How does a binder grip a surface where acidic side chains crowd around small greasy patches and exposed backbone? Covering the greasy parts is favorable, but polar groups stripped of water need new partners. That is the problem posed here by a ClpS core domain-containing adaptor protein from Cytophagales, and the binder is a nanobody. Every complex described is a computed model, and every binding outcome is a prediction, not a measurement.

Target sequence: MQTIYANQKALPSRKQLTETLIETITESEEQLDASLERELVLFKDEKNELDYIINTLIQVCKLSSGDAFDVVSEANAKGHSTITTGTFNELKPLRKGVCDKNIWVEIL

Starting nanobody: QVQLVESGGGLVQAEGSLRLSCLVSGDVYGFYTLGWYRQAPGKQREFVARIGFTGGLYYADSVRGRFTISKDNSKKTLYLQMGSLQPEDTAVYYCRLSGRREYWGQGTQVTVSS

Structure prediction before any mutation:
Amino acid sequence: MQTIYANQKALPSRKQLTETLIETITESEEQLDASLERELVLFKDEKNELDYIINTLIQVCKLSSGDAFDVVSEANAKGHSTITTGTFNELKPLRKGVCDKNIWVEIL
Amino acid sequence: QVQLVESGGGLVQAEGSLRLSCLVSGDVYGFYTLGWYRQAPGKQREFVARIGFTGGLYYADSVRGRFTISKDNSKKTLYLQMGSLQPEDTAVYYCRLSGRREYWGQGTQVTVSS
Repeated sequence: MQTIYANQKALPSRKQLTETLIETITESEEQLDASLERELVLFKDEKNELDYIINTLIQVCKLSSGDAFDVVSEANAKGHSTITTGTFNELKPLRKGVCDKNIWVEIL
Repeated sequence: QVQLVESGGGLVQAEGSLRLSCLVSGDVYGFYTLGWYRQAPGKQREFVARIGFTGGLYYADSVRGRFTISKDNSKKTLYLQMGSLQPEDTAVYYCRLSGRREYWGQGTQVTVSS
């Protein structure tokens, strides 16, 4: 049963997912318009407690507790989840605040 | 539950003005971006203007200098002041809120006659 479940919900490795998303960012940056929207994305985290991540998203990103729970749950289930959107300059301090807490996020 | 309702569309003569409004109902948490998009018949939906959550204003080149985006947080309303309107501005205009989730209004028709 675990093997069937894993195959049906197979997630790329953290390295593969990061490499895929970096390639997407690189192509988007070549066509970046200041009007274009970027995403701040939380990645699945295997080392931090879920409540720690949830509280960080509430504190730094000002999510409601429900939205923070949903983001973390979705990242666990699908490997990643969108925290919010904005321009690169708007997302940069949010990324820093979350990354300073040892939580894997990227601007895509 | 967040909902967006546009108003203020209508028929206007070329070189005229209109102001669109978008009422944001419901509680929106976190950082989010507000904007206007439009879609003319037979064309893809296109960006018009955006207010970022740090207050930055962005405009499509085709409307820069003619349109002004603004918001009034006390009224939970996004505005688009459209001046020097041309027939090419004829479209359905949509309000958009984007953050954790994306929300669209139903659209309001703007028709500019020559």

Residues are numbered sequentially along each chain, not by an antibody scheme. Each round edits the running best nanobody, whose binding loops are CDR1, CDR2 and CDR3, and edits carry forward only where stated.

## Round 1

In CDR1, Phe31 rests against target Cys61, Lys62 and Leu94, while its backbone hydrogen-bonds to target Thr84. What does Phe31Val do?

Result: It is expected to hurt badly. No reliable binding arrangement emerges, perhaps because valine is too short to fill this patch.

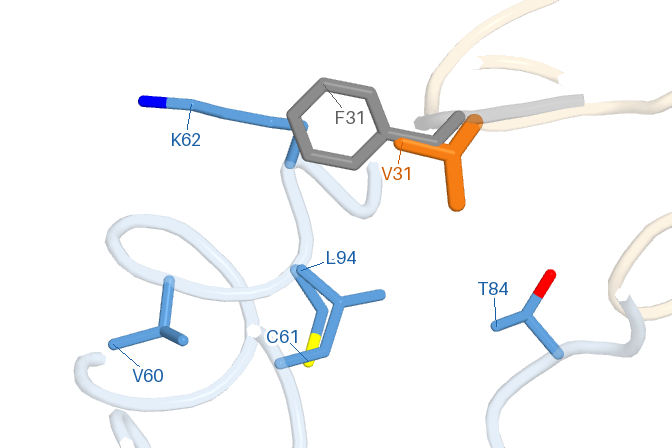
Phe31Val near target Cys61, Lys62 and Leu94, with the old side chain gray, the new one orange and target residues blue. Dashes in these pictures mark polar contacts in a single prediction; the discussion ignores those that don't recur across predictions.

## Round 2

CDR3's Arg100 touches target Val71, forms a salt bridge with Glu74, and hydrogen-bonds to Ser81 and the Thr82 backbone. How does Arg100Met fare?

Result: This is expected to hurt greatly, and the binder cannot be placed with confidence. Methionine is long but uncharged, and presumably cannot replace those polar links.

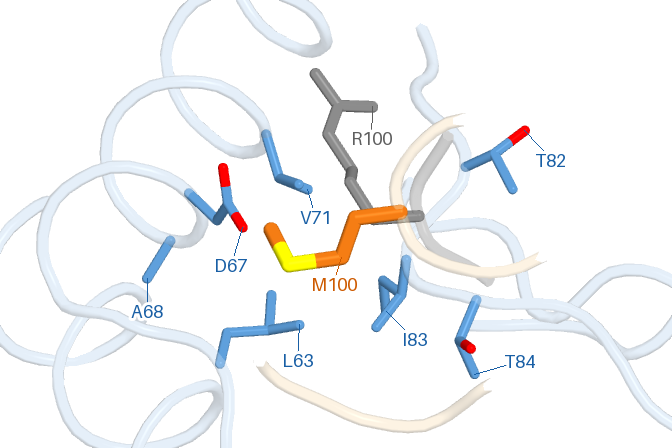
Arg100Met, superimposed near target Asp67, Val71 and Thr82.

## Round 3

Ser98 in CDR3 hydrogen-bonds to target Glu37 and Thr85. What comes of adding a methyl group with Ser98Thr?

Result: The edit is expected to help, and joins the running best. Thr98 keeps only the bond to target Thr85, and binder Arg101 loses its salt bridge to target Asp67, so the contacts do not explain the gain.

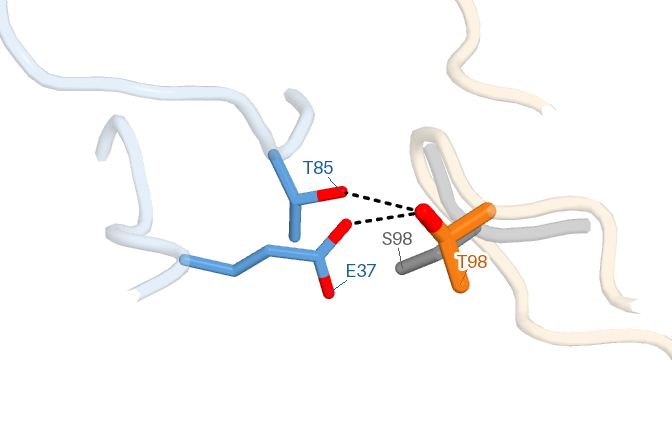
Ser98Thr beside target Glu37 and Thr85.

## Round 4

In CDR2, Arg50 now only grazes the target, while Thr54 touches and hydrogen-bonds to target Glu90. What happens with Arg50Asn and Thr54His together?

Result: The pair is expected to hurt. Asn50 finds no lasting partner and His54 hardly reaches target Glu90. The lost bonds may be responsible, though neither edit is tested alone.

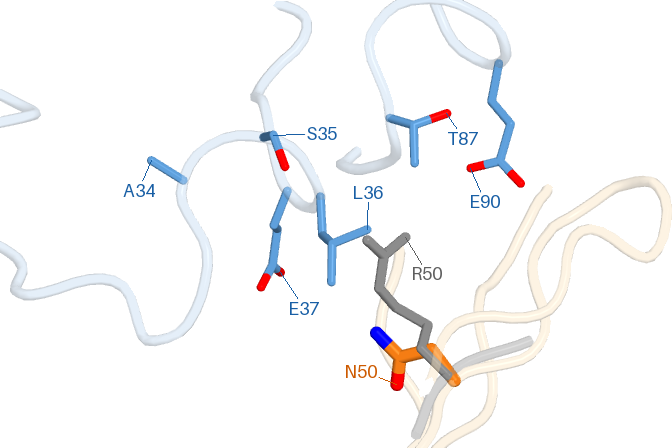
Arg50Asn near target Ser35, Glu37 and Glu90.

## Round 5

Thr98 hydrogen-bonds to target Thr85, near the acidic Glu37. How does the positive charge of Thr98Lys play out?

Result: Lysine is expected to hurt. It touches and bonds to target Thr85, but binder Gly99 loses its backbone pairing with that residue, suggesting that a long side chain disturbs the loop.

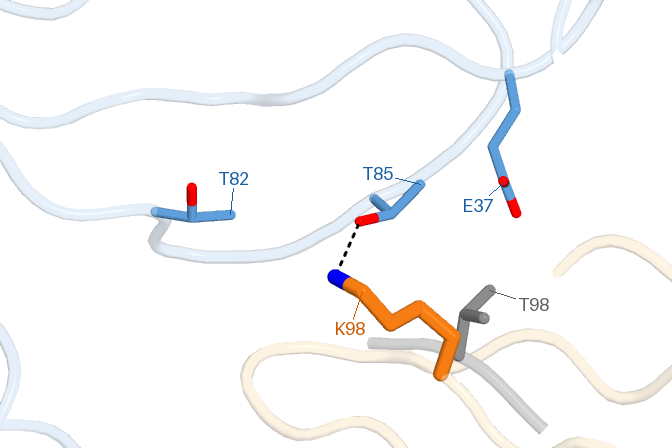
Thr98Lys with target Glu37, Thr82 and Thr85.

## Round 6

CDR1's Gly30 makes a backbone-to-backbone hydrogen bond with target Lys62. What if Gly30Asn gives it a side chain?

Result: The change is expected to hurt. Asn30 leans on target Lys62 without that bond, and binder Thr98 loses its bond to target Thr85. The new contact apparently does not repay these losses.

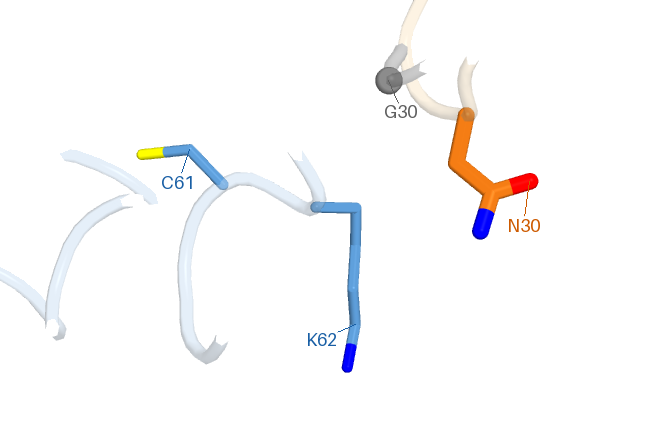
Gly30Asn beside target Cys61 and Lys62.

## Round 7

Phe53 in CDR2 lies against target Glu90, Leu91 and Leu94. What does the extra hydroxyl of Phe53Tyr bring?

Result: It is expected to hurt. Tyr53 gains a hydrogen bond to the target's Glu90 backbone but leaves both leucines, which suggests that the hydrophobic contact is worth more.

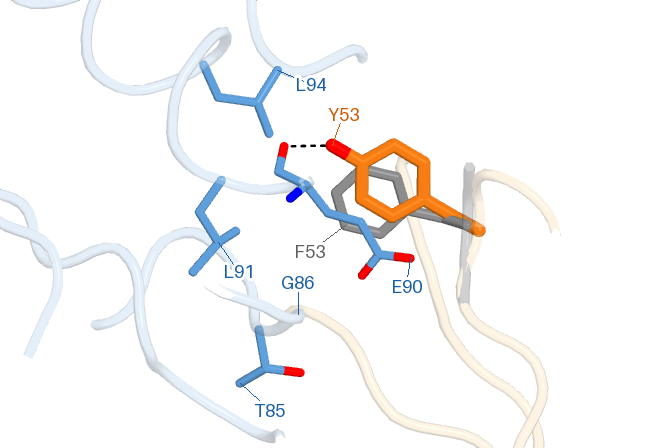
Phe53Tyr near target Glu90, Leu91 and Leu94.

## Round 8

Phe53 covers those target leucines, while Gly99 in CDR3 pairs with the backbone of target Thr85. What follows from Phe53Leu plus Gly99Asn?

Result: Together they are expected to hurt severely, yielding no dependable complex. Leucine may cover too little surface, or asparagine may crowd the backbone pairing.

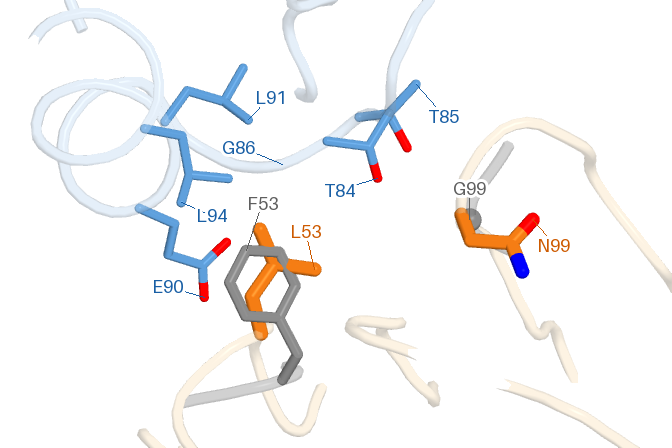
Phe53Leu and Gly99Asn with target Thr85, Leu91 and Leu94.

## Round 9

Gly30 bonds to the backbone of target Lys62, and Phe31 contacts target Cys61, Lys62 and Leu94. How do Gly30Gln and Phe31Leu fare together?

Result: They are expected to help, and both enter the running best. Gln30 hydrogen-bonds to the backbone of target Lys62 and Ser64, and through its own backbone to target Asp67. Leu31 settles against target Leu63 and Thr84, while binder Tyr29 gains contacts with target Asp67 and Ile83. CDR1 seems to seat better overall, though neither edit can be credited alone.

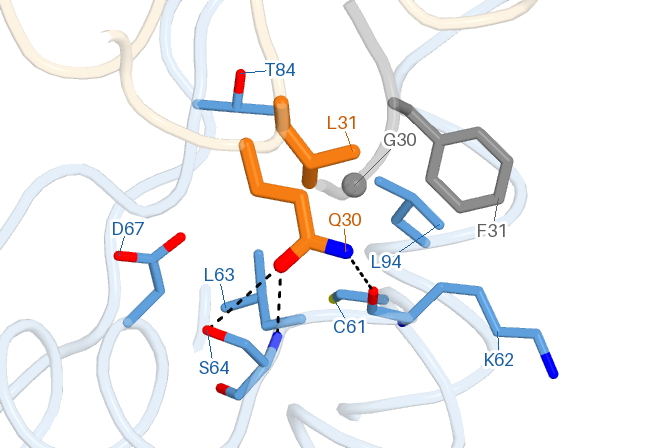
Gly30Gln and Phe31Leu among target Lys62, Leu63, Ser64, Asp67 and Thr84.

## Round 10

Arg50 now forms salt bridges with target Glu37 and Glu90, as Arg100 does with target Glu74. What do Arg50Asn and Arg100Tyr do?

Result: The combination is expected to hurt greatly, and the binder's placement becomes uncertain. Removing two positive charges that face acidic residues is a plausible cause.

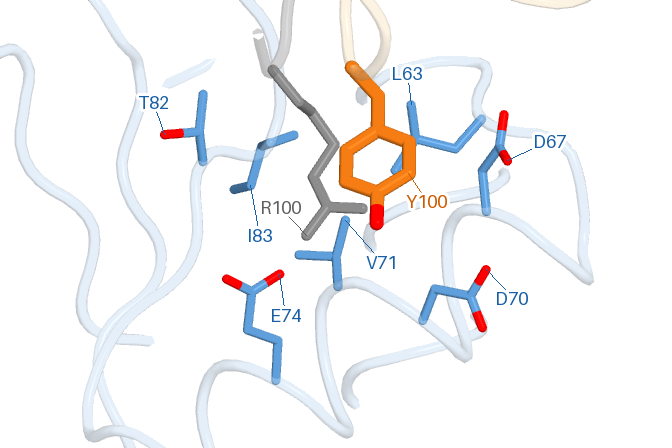
Arg100Tyr near target Asp70, Val71 and Glu74.

## Round 11

Tyr29 contacts target Leu63, Asp67, Val71 and Ile83, bonding to the Ile83 backbone, and Arg100 pairs with target Glu74. What about Tyr29Trp with Arg100Tyr?

Result: These edits are expected to hurt badly. The binder shifts, and Trp29 has no stable contact. Tyr100 lies along the target helix, with a hydrogen bond to Glu74 replacing the salt bridge. Either loss could matter.

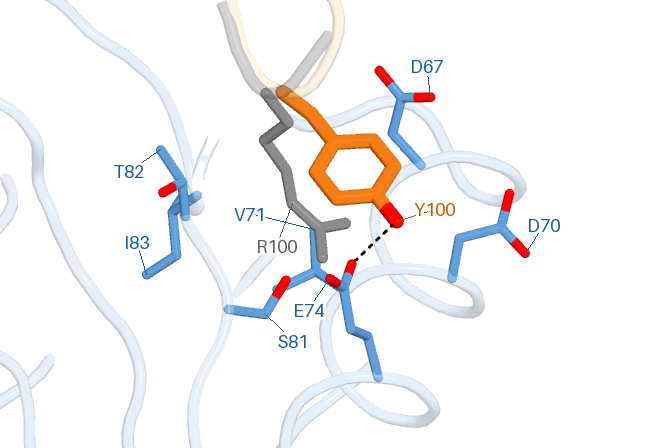
Arg100Tyr, superimposed beside target Asp67, Asp70, Val71 and Glu74.

## Round 12

Tyr29 spans target Leu63, Val71 and Ile83. How does the smaller, polar side chain of Tyr29Asn compare?

Result: It is expected to hurt severely. Asn29 merely brushes target Ser64 and Asp67, and binder Leu31 slips off target Leu63 and Thr84. Tyrosine's particular fit probably positions the whole loop.

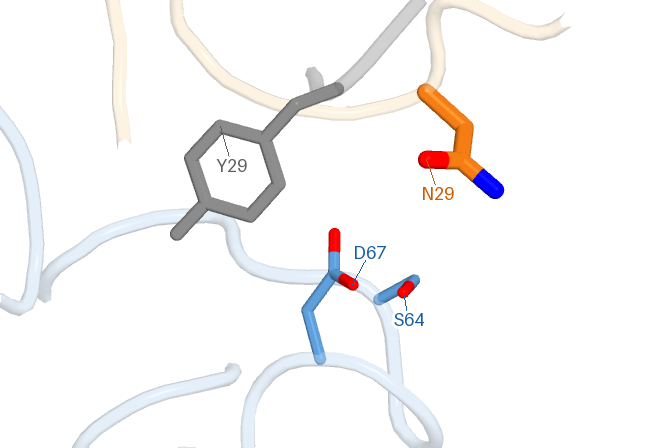
Tyr29Asn, superimposed near target Ser64 and Asp67.

## Round 13

CDR1's Thr33 skims target Glu37 and Thr85, while Phe53 now covers target Thr84, Thr85, Glu90, Leu91 and Leu94. What is the effect of Thr33Phe with Phe53Tyr?

Result: The pair is expected to hurt greatly, with no trustworthy model of the complex. Tyr53 is already unfavorable in round 7, and a ring at binder position 33 may add crowding.

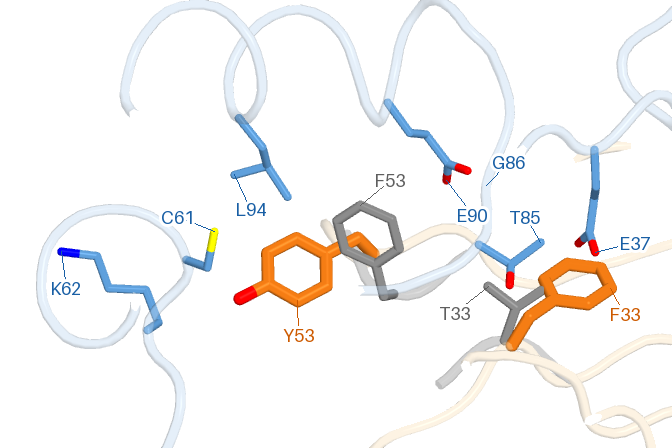
Thr33Phe and Phe53Tyr, superimposed near target Glu37, Thr85 and Glu90.

## Round 14

In the running best, Thr98 now hydrogen-bonds to target Glu37. What happens when Thr98Ile makes it larger and nonpolar?

Result: Isoleucine is expected to hurt badly. It presses on target Thr85 and loses the Glu37 bond, while framework residue Phe47 of the binder leaves target Ser35. Its bulk may nudge the interface out of register.

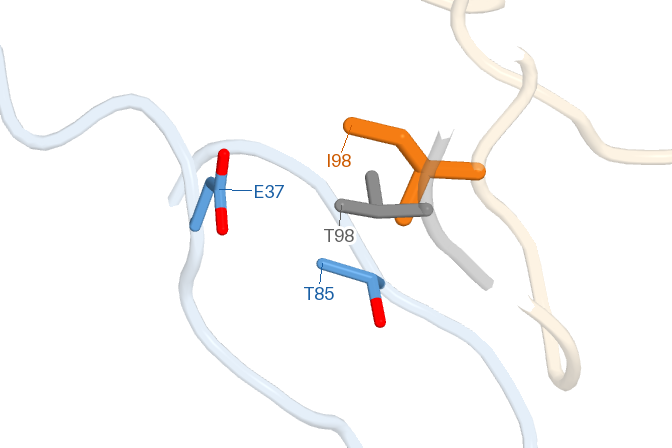
Thr98Ile beside target Glu37 and Thr85.

## Round 15

Thr98Gly removes the side chain that bonds to target Glu37 altogether. Where does that leave the design?

Result: It is expected to make little difference, and Thr98 stays. Gly98 scarcely meets target Thr85. The hydrogen bond thus appears dispensable, making size the likelier problem with lysine and isoleucine.

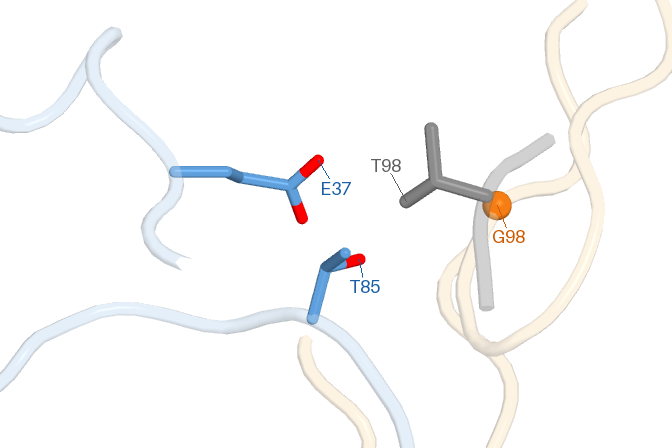
Thr98Gly beside target Glu37 and Thr85.

## Round 16

Leu31 sits against target Leu63 and Thr84. What does moving its branch point with Leu31Ile do?

Result: The swap is expected to hurt. Ile31 keeps those contacts and adds target Cys61, but binder Tyr29 loses target Ile83, and binder Gln30 its bond to target Asp67. Branching next to the backbone, as in valine, may unsettle the loop.

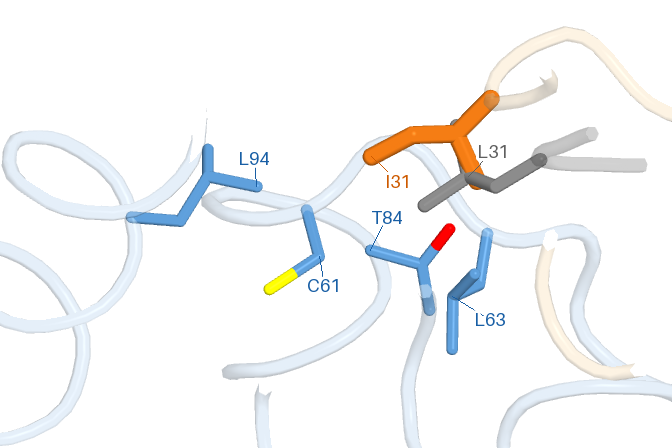
Leu31Ile with target Cys61, Leu63 and Thr84.

## Round 17

Leu31 contacts target Leu63 and Thr84, while CDR2's Gly52 just reaches target Glu90. How do Leu31Tyr and Gly52Lys fare?

Result: They are expected to hurt severely, and no convincing bound arrangement appears. Both add bulk, so crowding at either position is possible.

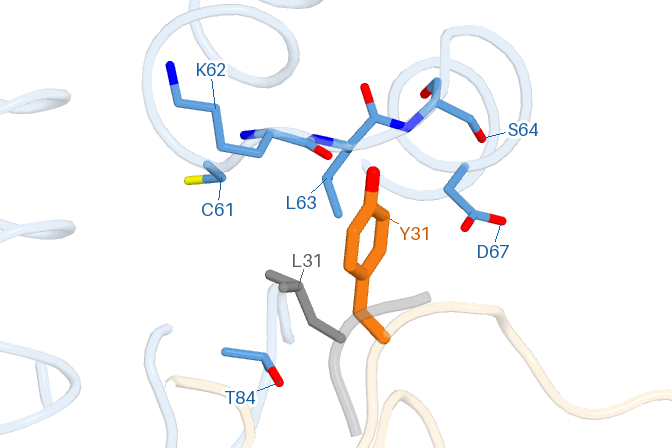
Leu31Tyr, superimposed near target Cys61, Leu63 and Thr84.

## Round 18

Gln30 bonds to target Lys62, Ser64 and Asp67, and CDR3's Arg96 forms a salt bridge with target Glu37. What follows from Gln30Asp plus Arg96Leu?

Result: This pair is expected to hurt greatly. Asp30 keeps the bond to target Ser64 but brings a negative charge close to target Asp67, and Leu96 makes no lasting contact. Repulsion and the missing salt bridge may both contribute.

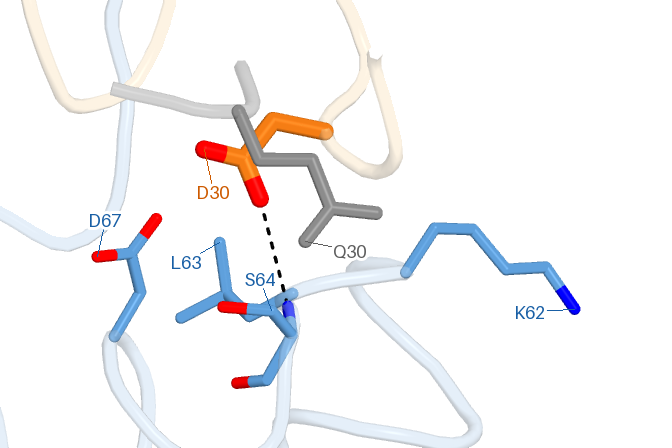
Gln30Asp among target Lys62, Leu63, Ser64 and Asp67.

## Round 19

Arg100 lies over target Val71 and makes polar links to Glu74, Ser81 and Thr82. How does the flat ring of Arg100Phe compare?

Result: Phenylalanine is expected to hurt badly, leaving the binder's position unresolved. Like methionine, it lacks the charge and hydrogen-bond donors that this spot seems to require.

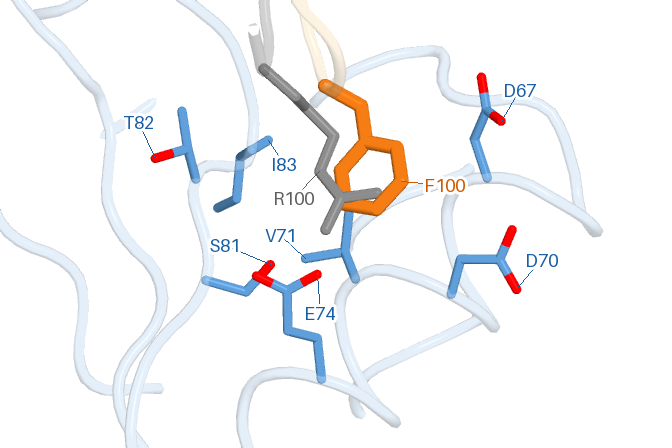
Arg100Phe near target Val71, Glu74, Ser81 and Thr82.

## What the predictions favor

The overall best design comes from round 9 and carries Gly30Gln, Phe31Leu and Ser98Thr. It is predicted to bind far better than the start, with moderate confidence in the modeled interface.

Final nanobody: QVQLVESGGGLVQAEGSLRLSCLVSGDVYQLYTLGWYRQAPGKQREFVARIGFTGGLYYADSVRGRFTISKDNSKKTLYLQMGSLQPEDTAVYYCRLTGRREYWGQGTQVTVSS

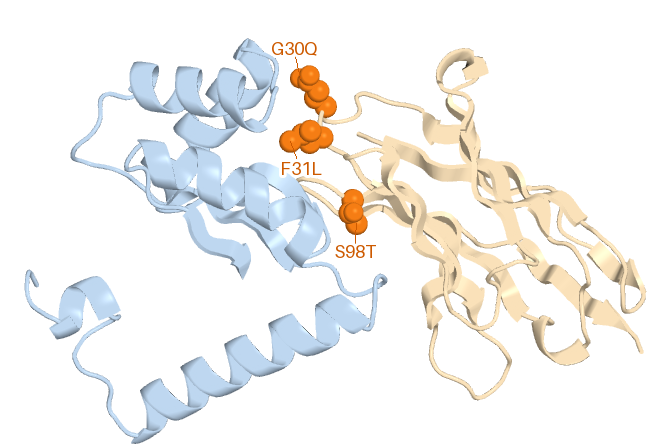
The final complex, with the target pale blue, the binder pale orange and side chains that differ from the start as orange spheres.

The predictions favor positive charge facing this target's acidic residues. Binder Arg100 is the clearest case, pairing with target Glu74 while bonding to the nearby strand. Binder Arg50, Arg96 and Arg101 also form salt bridges, though none is tested alone.

For hydrophobic contact, they favor specific shapes on the binder: Tyr29 across target Leu63, Val71 and Ile83, Phe53 on target Leu91 and Leu94, and Leu31 together with a Gln30 that reaches the target's backbone. Beside target Thr85, they favor a compact CDR3, with threonine or glycine at position 98 and the backbone pairing of Gly99 intact.

They disfavor neutral replacements for the binder's Arg100, bulk at position 98, valine or isoleucine at 31, a hydroxyl on the ring at 53 and, less certainly, negative charge near target Asp67.